A binder at this site on the response regulator receiver protein of Magnetococcus marinus faces a mixed chemical problem. It has to cover a helical patch of hydrophobic and aromatic side chains while accommodating both acidic residues and a neighbouring pair of arginines.

Target sequence: MQRNGSGRKSCGTHRKVLVVDDSEDNRVLLSHYLEEYDQEVVEAVDGHEAIDKFIENNACIDLVLMDLQMPGCDGLSATQRIREWEKAHSVPRVPIVVLSAHATESHRSSSFNAGCDEFVIKPIRRKRLKKIMAQFISDR

Starting binder, a nanobody: DVQLQASGGGSVQAGGSLRLSCVASQNLNIDFVLGWYRQVPGSQRERVALISGDSTDYAGSVEGRFTISRDNAKNSIYLQMNNLKPEDSAVYYCRAIYRTSYWGQGTQVTVSS

In silico complex, binder last:
């Protein structure tokens, strides 16, 4: 594999956004919003699937949108596990934006401590998603 | 709370056309994703088409034959269905998605060969 200018391995397929949310409504909303960008959507319904799909697709993933509250493996645990995996495999950090139904300071602090790059209240508005894409993906 | 009213179903022969309409009880802001789904008895509802802003998305089985559109002044979305096939026979539902989903009552489409 070849590294590109960002230090990540060359992706053999389309660039991807990993959307993690246990709600079908939220996944449909986000997937449709993302249609106007070049990235393909990979969906996961919980933290375990998120980790599996992140590892499977790491070379192609430009961004993770991570729901915080999910049954079983929650978004904090999934974020921590992804960061540990990146460090163990010496790959660059992928931007992770945590999405939360509740904007408590505890949820926000815990999310950044787990390794997220941004914290956003659900549902994410189209305008807010545009800012996130520009912030984390605009130079691709 | 948003209420949706779907209409425009009916019976047509294969190759025919129908236009479905869905009227919302209030204006829907730009952040809503609107669409049409369909269901045959014994199956789950399947996505047919979605629209938000200028972005549209179609199921592969209907792409090129169906067109989704919206008229914000009338709080309406439409599904123009051309070159209908018997496999398009289903109950069609409109859906509006933002914080949760709102569903219209179904309208039956029957396509005879």
């Amino acid at each position: 594999m070849q590294r590109n200018g960002s230090g990540r391995k060359s992706c053999g397929t389309h660039r991807k956004v990993l959307v993690v949310d246990d709600s079908e409504d939220n996944r449909v909303l986000l997937s449709h919003y993302l249609e106007e960008y070049d990235q393909e959507v990979v969906e996961a319904v919980d933290g375990h699937e998120a980790i599996d799909k992140f590892i499977e697709n790491n070379a192609c993933i430009d961004l993770v949108l991570m729901d915080l509250q999910m049954p079983g493996c929650d978004g904090l645990s999934a974020t921590q596990r992804i960061r540990e995996w990146e460090k163990a495999h010496s790959v660059p950090r992928v931007p992770i934006v945590v999405l939360s139904a509740h904007a408590t300071e505890s949820h926000r602090s815990s999310s950044f401590n787990a390794g997220c790059d941004e914290f956003v209240i659900k549902p994410i508005r189209r305008k807010r998603l545009k800012k996130i894409m520009a912030q984390f993906i605009s130079d691709r | 709370d948003v209420q949706l009213q779907a209409s425009g179903g009916g019976s047509v022969q294969a190759g025919g056309s129908l236009r479905l309409s869905c009227v919302a009880s209030q204006n829907l802001n730009i952040d809503f994703v609107l669409g049409w789904y369909r269901q045959v008895p014994g199956s789950q509802r399947e996505r047919v088409a979605l629209i938000s802003g200028d972005s549209t998305d179609y199921a592969g089985s209907v792409e090129g034959r169906f067109t989704i559109s919206r008229d914000n002044a009338k709080n309406s979305i439409y599904l123009q269905m051309n070159n209908l096939k018997p496999e398009d026979s289903a109950v069609y539902y409109c859906r509006a998605i933002y914080r949760t989903s709102y569903w219209g009552q179904g309208t039956q489409v029957t396509v005879s060969s």

Numbering runs sequentially along each chain, without an antibody scheme. Every structure and binding effect described here is predicted by computation, not measured. Each trial makes replacements in the reference, the best binder so far.

## Trial 1

L50→W/S52→T/T100→N/S101→M alters the binding loops CDR2 and CDR3. L50 rests against target H32, S52 hydrogen-bonds to target H32 and R126, T100 grazes target D25, and S101 hydrogen-bonds to it. Is the variant likely to be stickier?

No, likely far less sticky. No reliable bound arrangement emerges, so contacts cannot say which replacement is responsible.

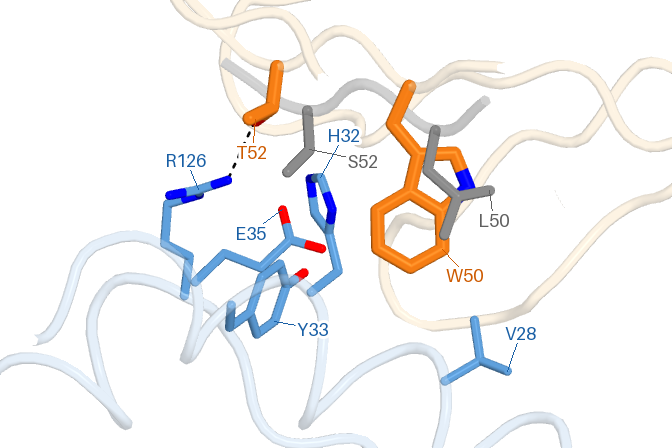
S52→T/L50→W near target V28, H32, Y33, E35 and R126, with old side chains gray, new ones orange and target residues blue. Each close-up shows one of several predicted models, with close polar atoms joined by dashes; some don't hold up in repeat predictions, and the text doesn't count them.

## Trial 2

Before I30→P/S55→T/D57→T/R95→K, I30 grazes target R126, S55 has a backbone hydrogen bond to target H32, D57 lies near target E35, and R95 forms salt bridges with target E24 and D25. How does the variant compare with the reference?

It is predicted to bind better and becomes the reference. P30 gains a backbone hydrogen bond to target R126, both threonines pack against the target helix, and K95 pairs with target D25 alone. Binder D31 also gains a salt bridge to target R126. Removing the repulsion between D57 and target E35 plausibly helps, though no replacement is isolated.

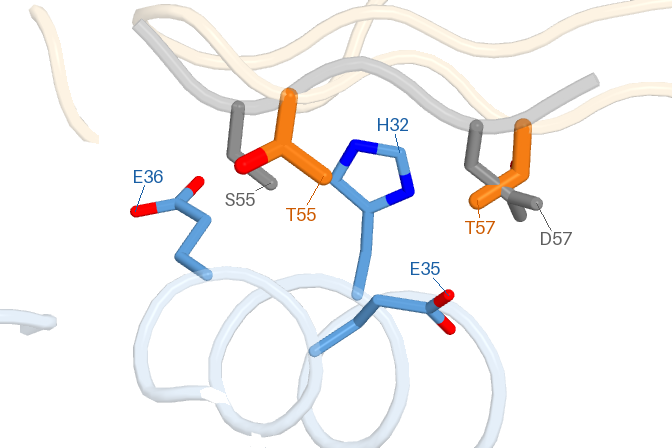
S55→T/D57→T beside target H32, E35 and E36.

## Trial 3

S52→G removes a CDR2 side chain that hydrogen-bonds to target E36 and R126. Is the effect on affinity enhancing, neutral or detrimental?

Enhancing, by prediction, and this variant becomes the reference. G52 keeps the backbone hydrogen bond to target H32, and binder L50 now meets target V28. Glycine may let the loop settle against the helix in a way that outweighs the lost bonds.

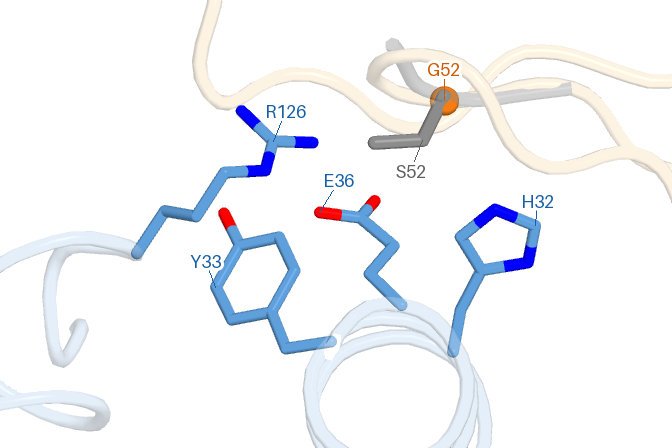
S52→G among target H32, Y33, E36 and R126.

## Trial 4

G53→W puts an indole ring in CDR2, where glycine only brushes target E36 and R126. Does the binder bind better?

No, modelled binding is worse. W53 lies against target R126, but that arginine loses its hydrogen bond to binder P30 and its salt bridge to binder D31. The new packing seems a poor exchange for those polar contacts.

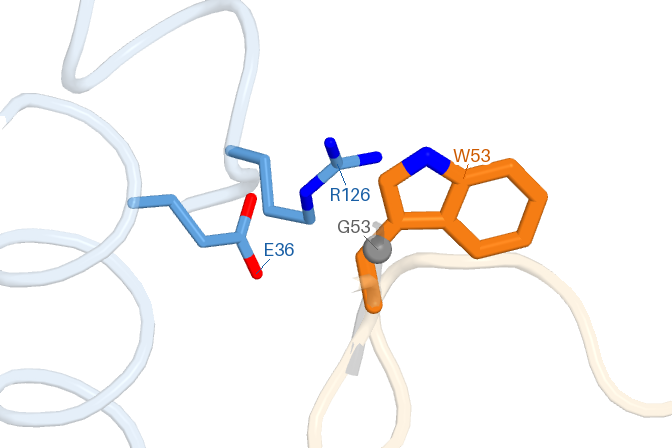
G53→W beside target E36 and R126.

## Trial 5

F32→Y/L50→N/G52→F/T57→V spans CDR1 and CDR2. L50 contacts target V28 and G52 bonds to target H32, while F32 skims target R126 and T57 skims target H32 and E35. Where does the variant land relative to the reference?

Far below it in predicted binding. F52 presses against target H32, Y33, E36 and R126, while binder D31 loses its hydrogen bond to the target R126 backbone. Bulk at position 52 may displace CDR1, although the other replacements could contribute.

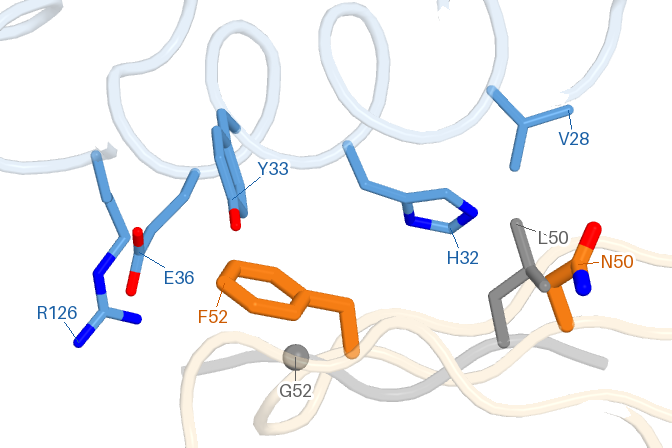
G52→F/L50→N with target V28, H32, Y33, E36 and R126.

## Trial 6

Y98→F takes the hydroxyl off a CDR3 ring that rests on target L29 and P123. How does this look for binding?

Unremarkable, with computed binding about unchanged, so the reference keeps Y98. F98 contacts target P123 and R125, suggesting that the ring can serve without its hydroxyl.

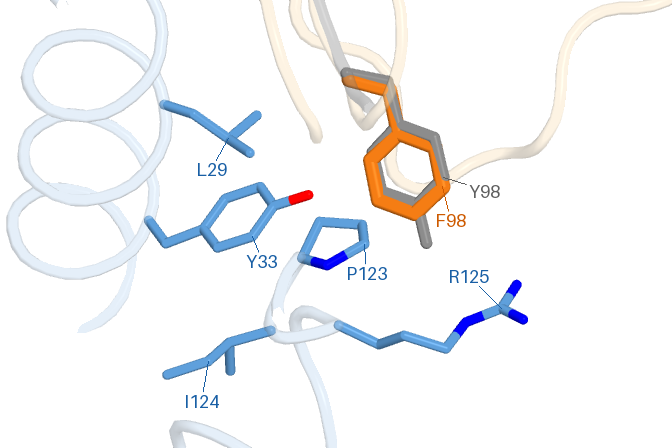
Y98→F near target L29, Y33, P123, I124 and R125.

## Trial 7

G53→D/T55→D/T57→I/K95→R changes residues facing the target's acids. G53 lightly touches target E36 and R126, T55 sits against target H32 and E36, T57 skims target H32 and E35, and K95 pairs with target D25. Is a stickier binder likely?

No, it is expected to be far less sticky, and the model finds no convincing placement. The added aspartates might be repelled by target E35 and E36, but there are no dependable contacts to confirm this.

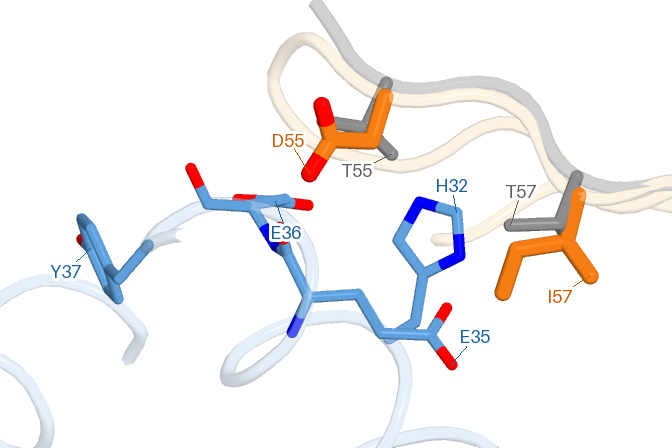
T55→D/T57→I overlaid on the reference pose, with target H32, E35, E36 and Y37.

## Trial 8

G52→H adds an imidazole ring where the binder's backbone hydrogen-bonds to target H32. How does binding compare with the reference?

It is predicted to be far worse. H52 packs against target H32 and Y33, but binder P30 and D31 lose hydrogen bonds to target R126. This single replacement supports the inference that a ring here crowds the interface and disturbs CDR1.

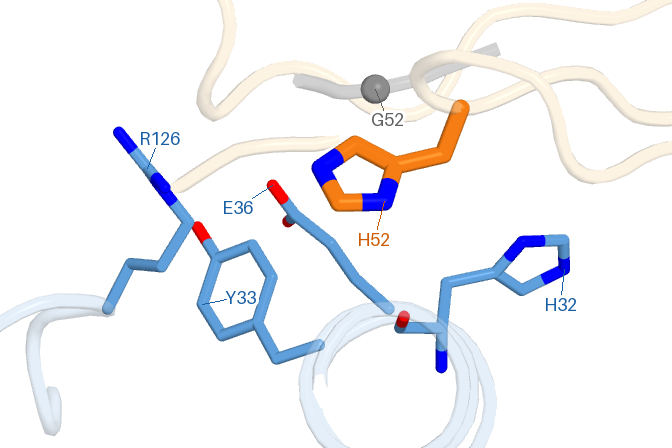
G52→H among target H32, Y33, E36 and R126.

## Trial 9

I51→T makes a CDR2 residue smaller and more polar, at a position that scarcely reaches target H32. Is that enhancing, neutral or detrimental?

Detrimental to computed affinity. T51 stays just as marginal, so its own contacts do not explain the result. Binder P30, D31 and L50 all lose interactions, hinting that isoleucine supports the loops from within.

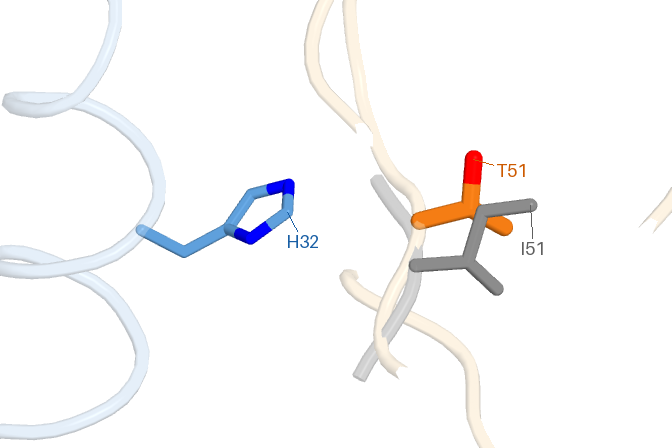
I51→T beside target H32.

## Trial 10

D31→R/L50→R/G52→S/T55→M reverses the charge of D31, which forms salt bridges with target R125 and R126. L50 touches target V28, and G52 and T55 have backbone hydrogen bonds to target H32. Does this binder bind better?

No, far worse in the prediction, with no trustworthy pose. An arginine facing the target's arginines is a plausible cause, but its effect cannot be separated from the rest.

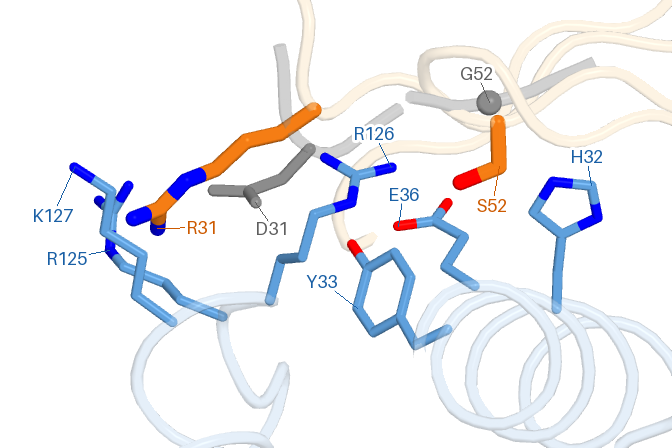
D31→R/G52→S overlaid on the reference pose, with target H32, Y33, E36, R125, R126 and K127.

## Trial 11

D31→T puts a neutral side chain in CDR1. Besides pairing with target R125 and R126, the aspartate hydrogen-bonds to target Y33 and the R126 backbone. Where does this variant land?

Far below the reference in modelled binding. T31 retains only the backbone hydrogen bond to target Y33, and binder V33, T55 and I97 lose some packing. The carboxylate appears to anchor the wider interface in a way that a hydroxyl cannot.

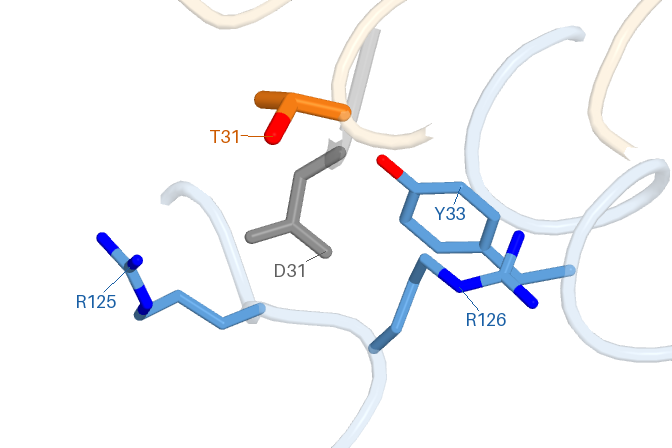
D31→T with target Y33, R125 and R126.

## Trial 12

N29→S shortens a CDR1 residue in glancing contact with target R125. What is the outlook for binding?

Predicted binding is about the same, and the reference keeps N29. S29 has no consistent target contact, so this position probably contributes little directly.

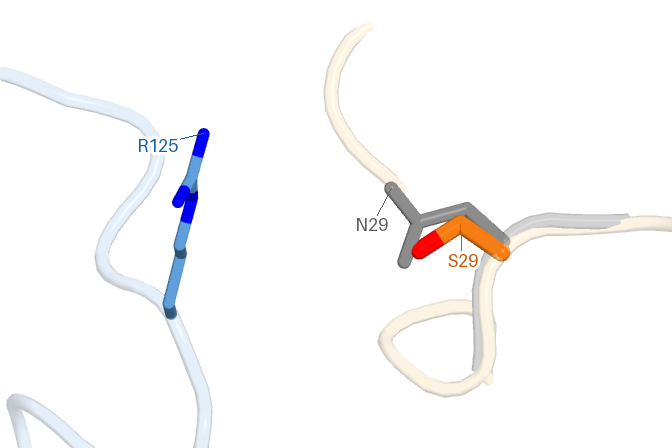
N29→S near target R125.

## Trial 13

D31→S/G53→R/I97→M/Y98→F reaches all three loops. D31 pairs with the target arginines, G53 brushes target E36 and R126, I97 covers target D25, V28 and L29, and Y98 meets target L29 and P123. Is the binder likely to become stickier?

No, likely much less sticky. S31 keeps only its backbone bond to target Y33, and R53 gains one to target E36 but brings positive charge near target R126. M97 packs only against target V28, and F98 makes just faint contacts. Losing the carboxylate could be enough, judging by D31→T, though repulsion and thinner packing may add to it.

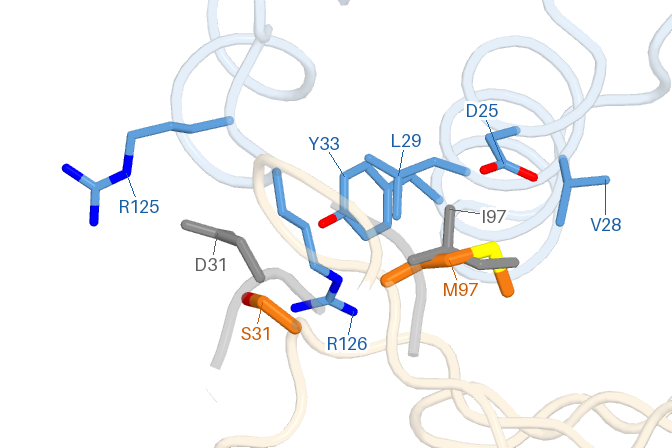
D31→S/I97→M with target D25, V28, L29, Y33, R125 and R126.

## Trial 14

Before V33→F/L50→R/K95→R/S101→E, V33 nestles among target L29, H32 and Y33, L50 touches target V28, and K95 and S101 both engage target D25. How does the variant compare with the reference?

It is computed to bind far worse and has no well-defined position on the target. F33 might be too large and E101 might repel target D25, but both ideas remain conjecture.

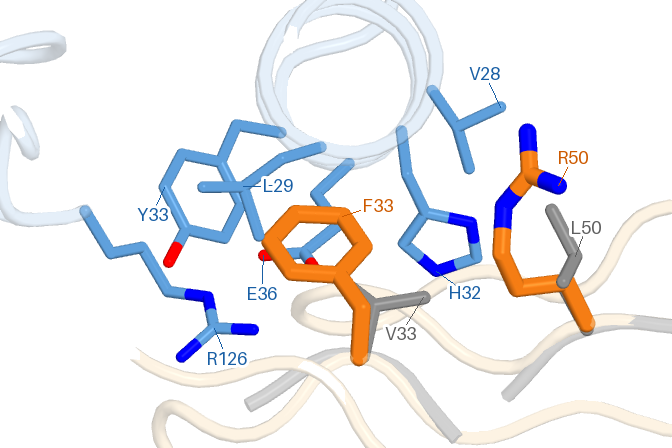
V33→F/L50→R overlaid on the reference pose, with target V28, L29, H32, Y33, E36 and R126.

## Trial 15

In F32→L/G53→R/Y98→N/S101→Y, the outgoing F32 and G53 graze target R126, Y98 rests on target L29 and P123, and S101 hydrogen-bonds to target D25. Is the effect enhancing, neutral or detrimental?

Strongly detrimental to predicted affinity. The binder shifts, N98 hydrogen-bonds to target D25 and N26, and the other new residues find no lasting contact. Binder P30 and D31 lose interactions too. Giving up the ring at 98 may encourage the shift, although no variant isolates that loss.

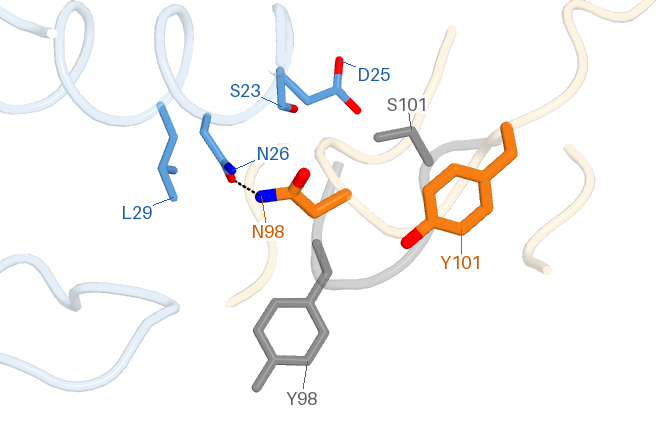
Y98→N/S101→Y with target S23, D25, N26 and L29, the reference overlaid on the variant's pose.

## Trial 16

D31→E/L50→N/G52→D/T55→V lengthens the acid that pairs with target R125 and R126. It also replaces L50, against target V28, and G52 and T55, both bonded to target H32. Does the binder bind better?

No, it is expected to bind far worse, and no credible complex emerges. D52 could crowd the helix and repel target E36, but whether glutamate alone would serve at 31 remains unknown.

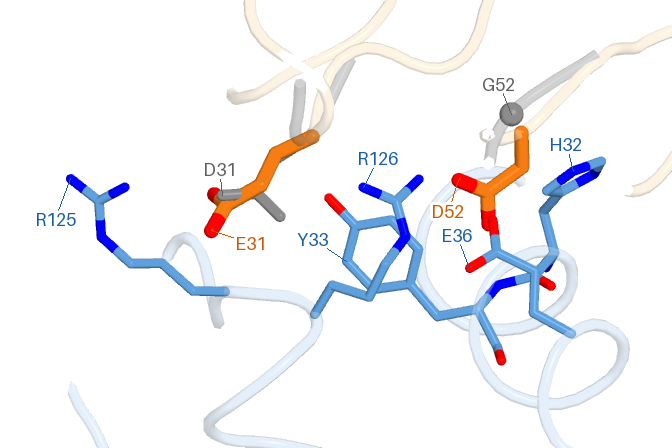
D31→E/G52→D overlaid on the reference pose, with target H32, Y33, E36, R125 and R126.

## What the target wants

The best design comes from trial 3 and carries I30→P/S52→G/S55→T/D57→T/R95→K. It is predicted to bind far better than the start, with a confidently modelled interface.

Its sequence: DVQLQASGGGSVQAGGSLRLSCVASQNLNPDFVLGWYRQVPGSQRERVALIGGDTTTYAGSVEGRFTISRDNAKNSIYLQMNNLKPEDSAVYYCKAIYRTSYWGQGTQVTVSS

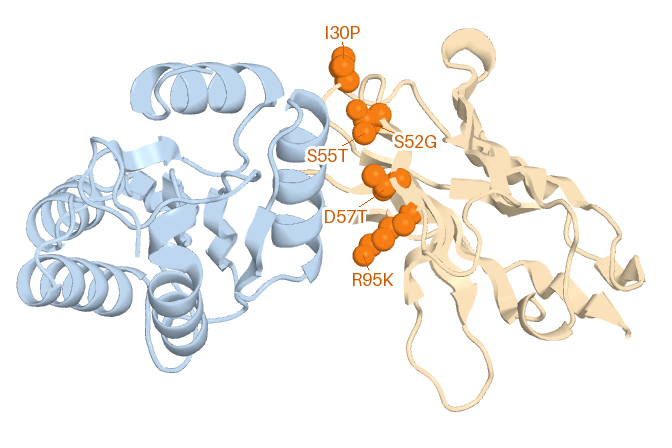
The whole final complex, with the target pale blue, the binder pale orange and side chains that differ from the start as orange spheres.

The predictions favor a hydrophobic centre flanked by complementary charges. Binder D31 supplies the carboxylate for target R125 and R126, supported by the P30 backbone, while binder K95 and S101 offer a cation and a hydroxyl to target D25. Between them, the aliphatic V33, L50 and I97 cover the patch around target V28 and L29, and either tyrosine or phenylalanine at binder position 98 meets target P123.

In CDR2, they favor glycine at 52 and 53, isoleucine at 51, and neutral threonines at 55 and 57, though the threonines are supported only as part of a group. They argue against removing the charge at 31 or adding bulk at 52 or 53 and, less certainly, against placing acids opposite target D25, E35 or E36. Extra packing in CDR2 does not appear to repay the loss of CDR1's hold on the target arginines.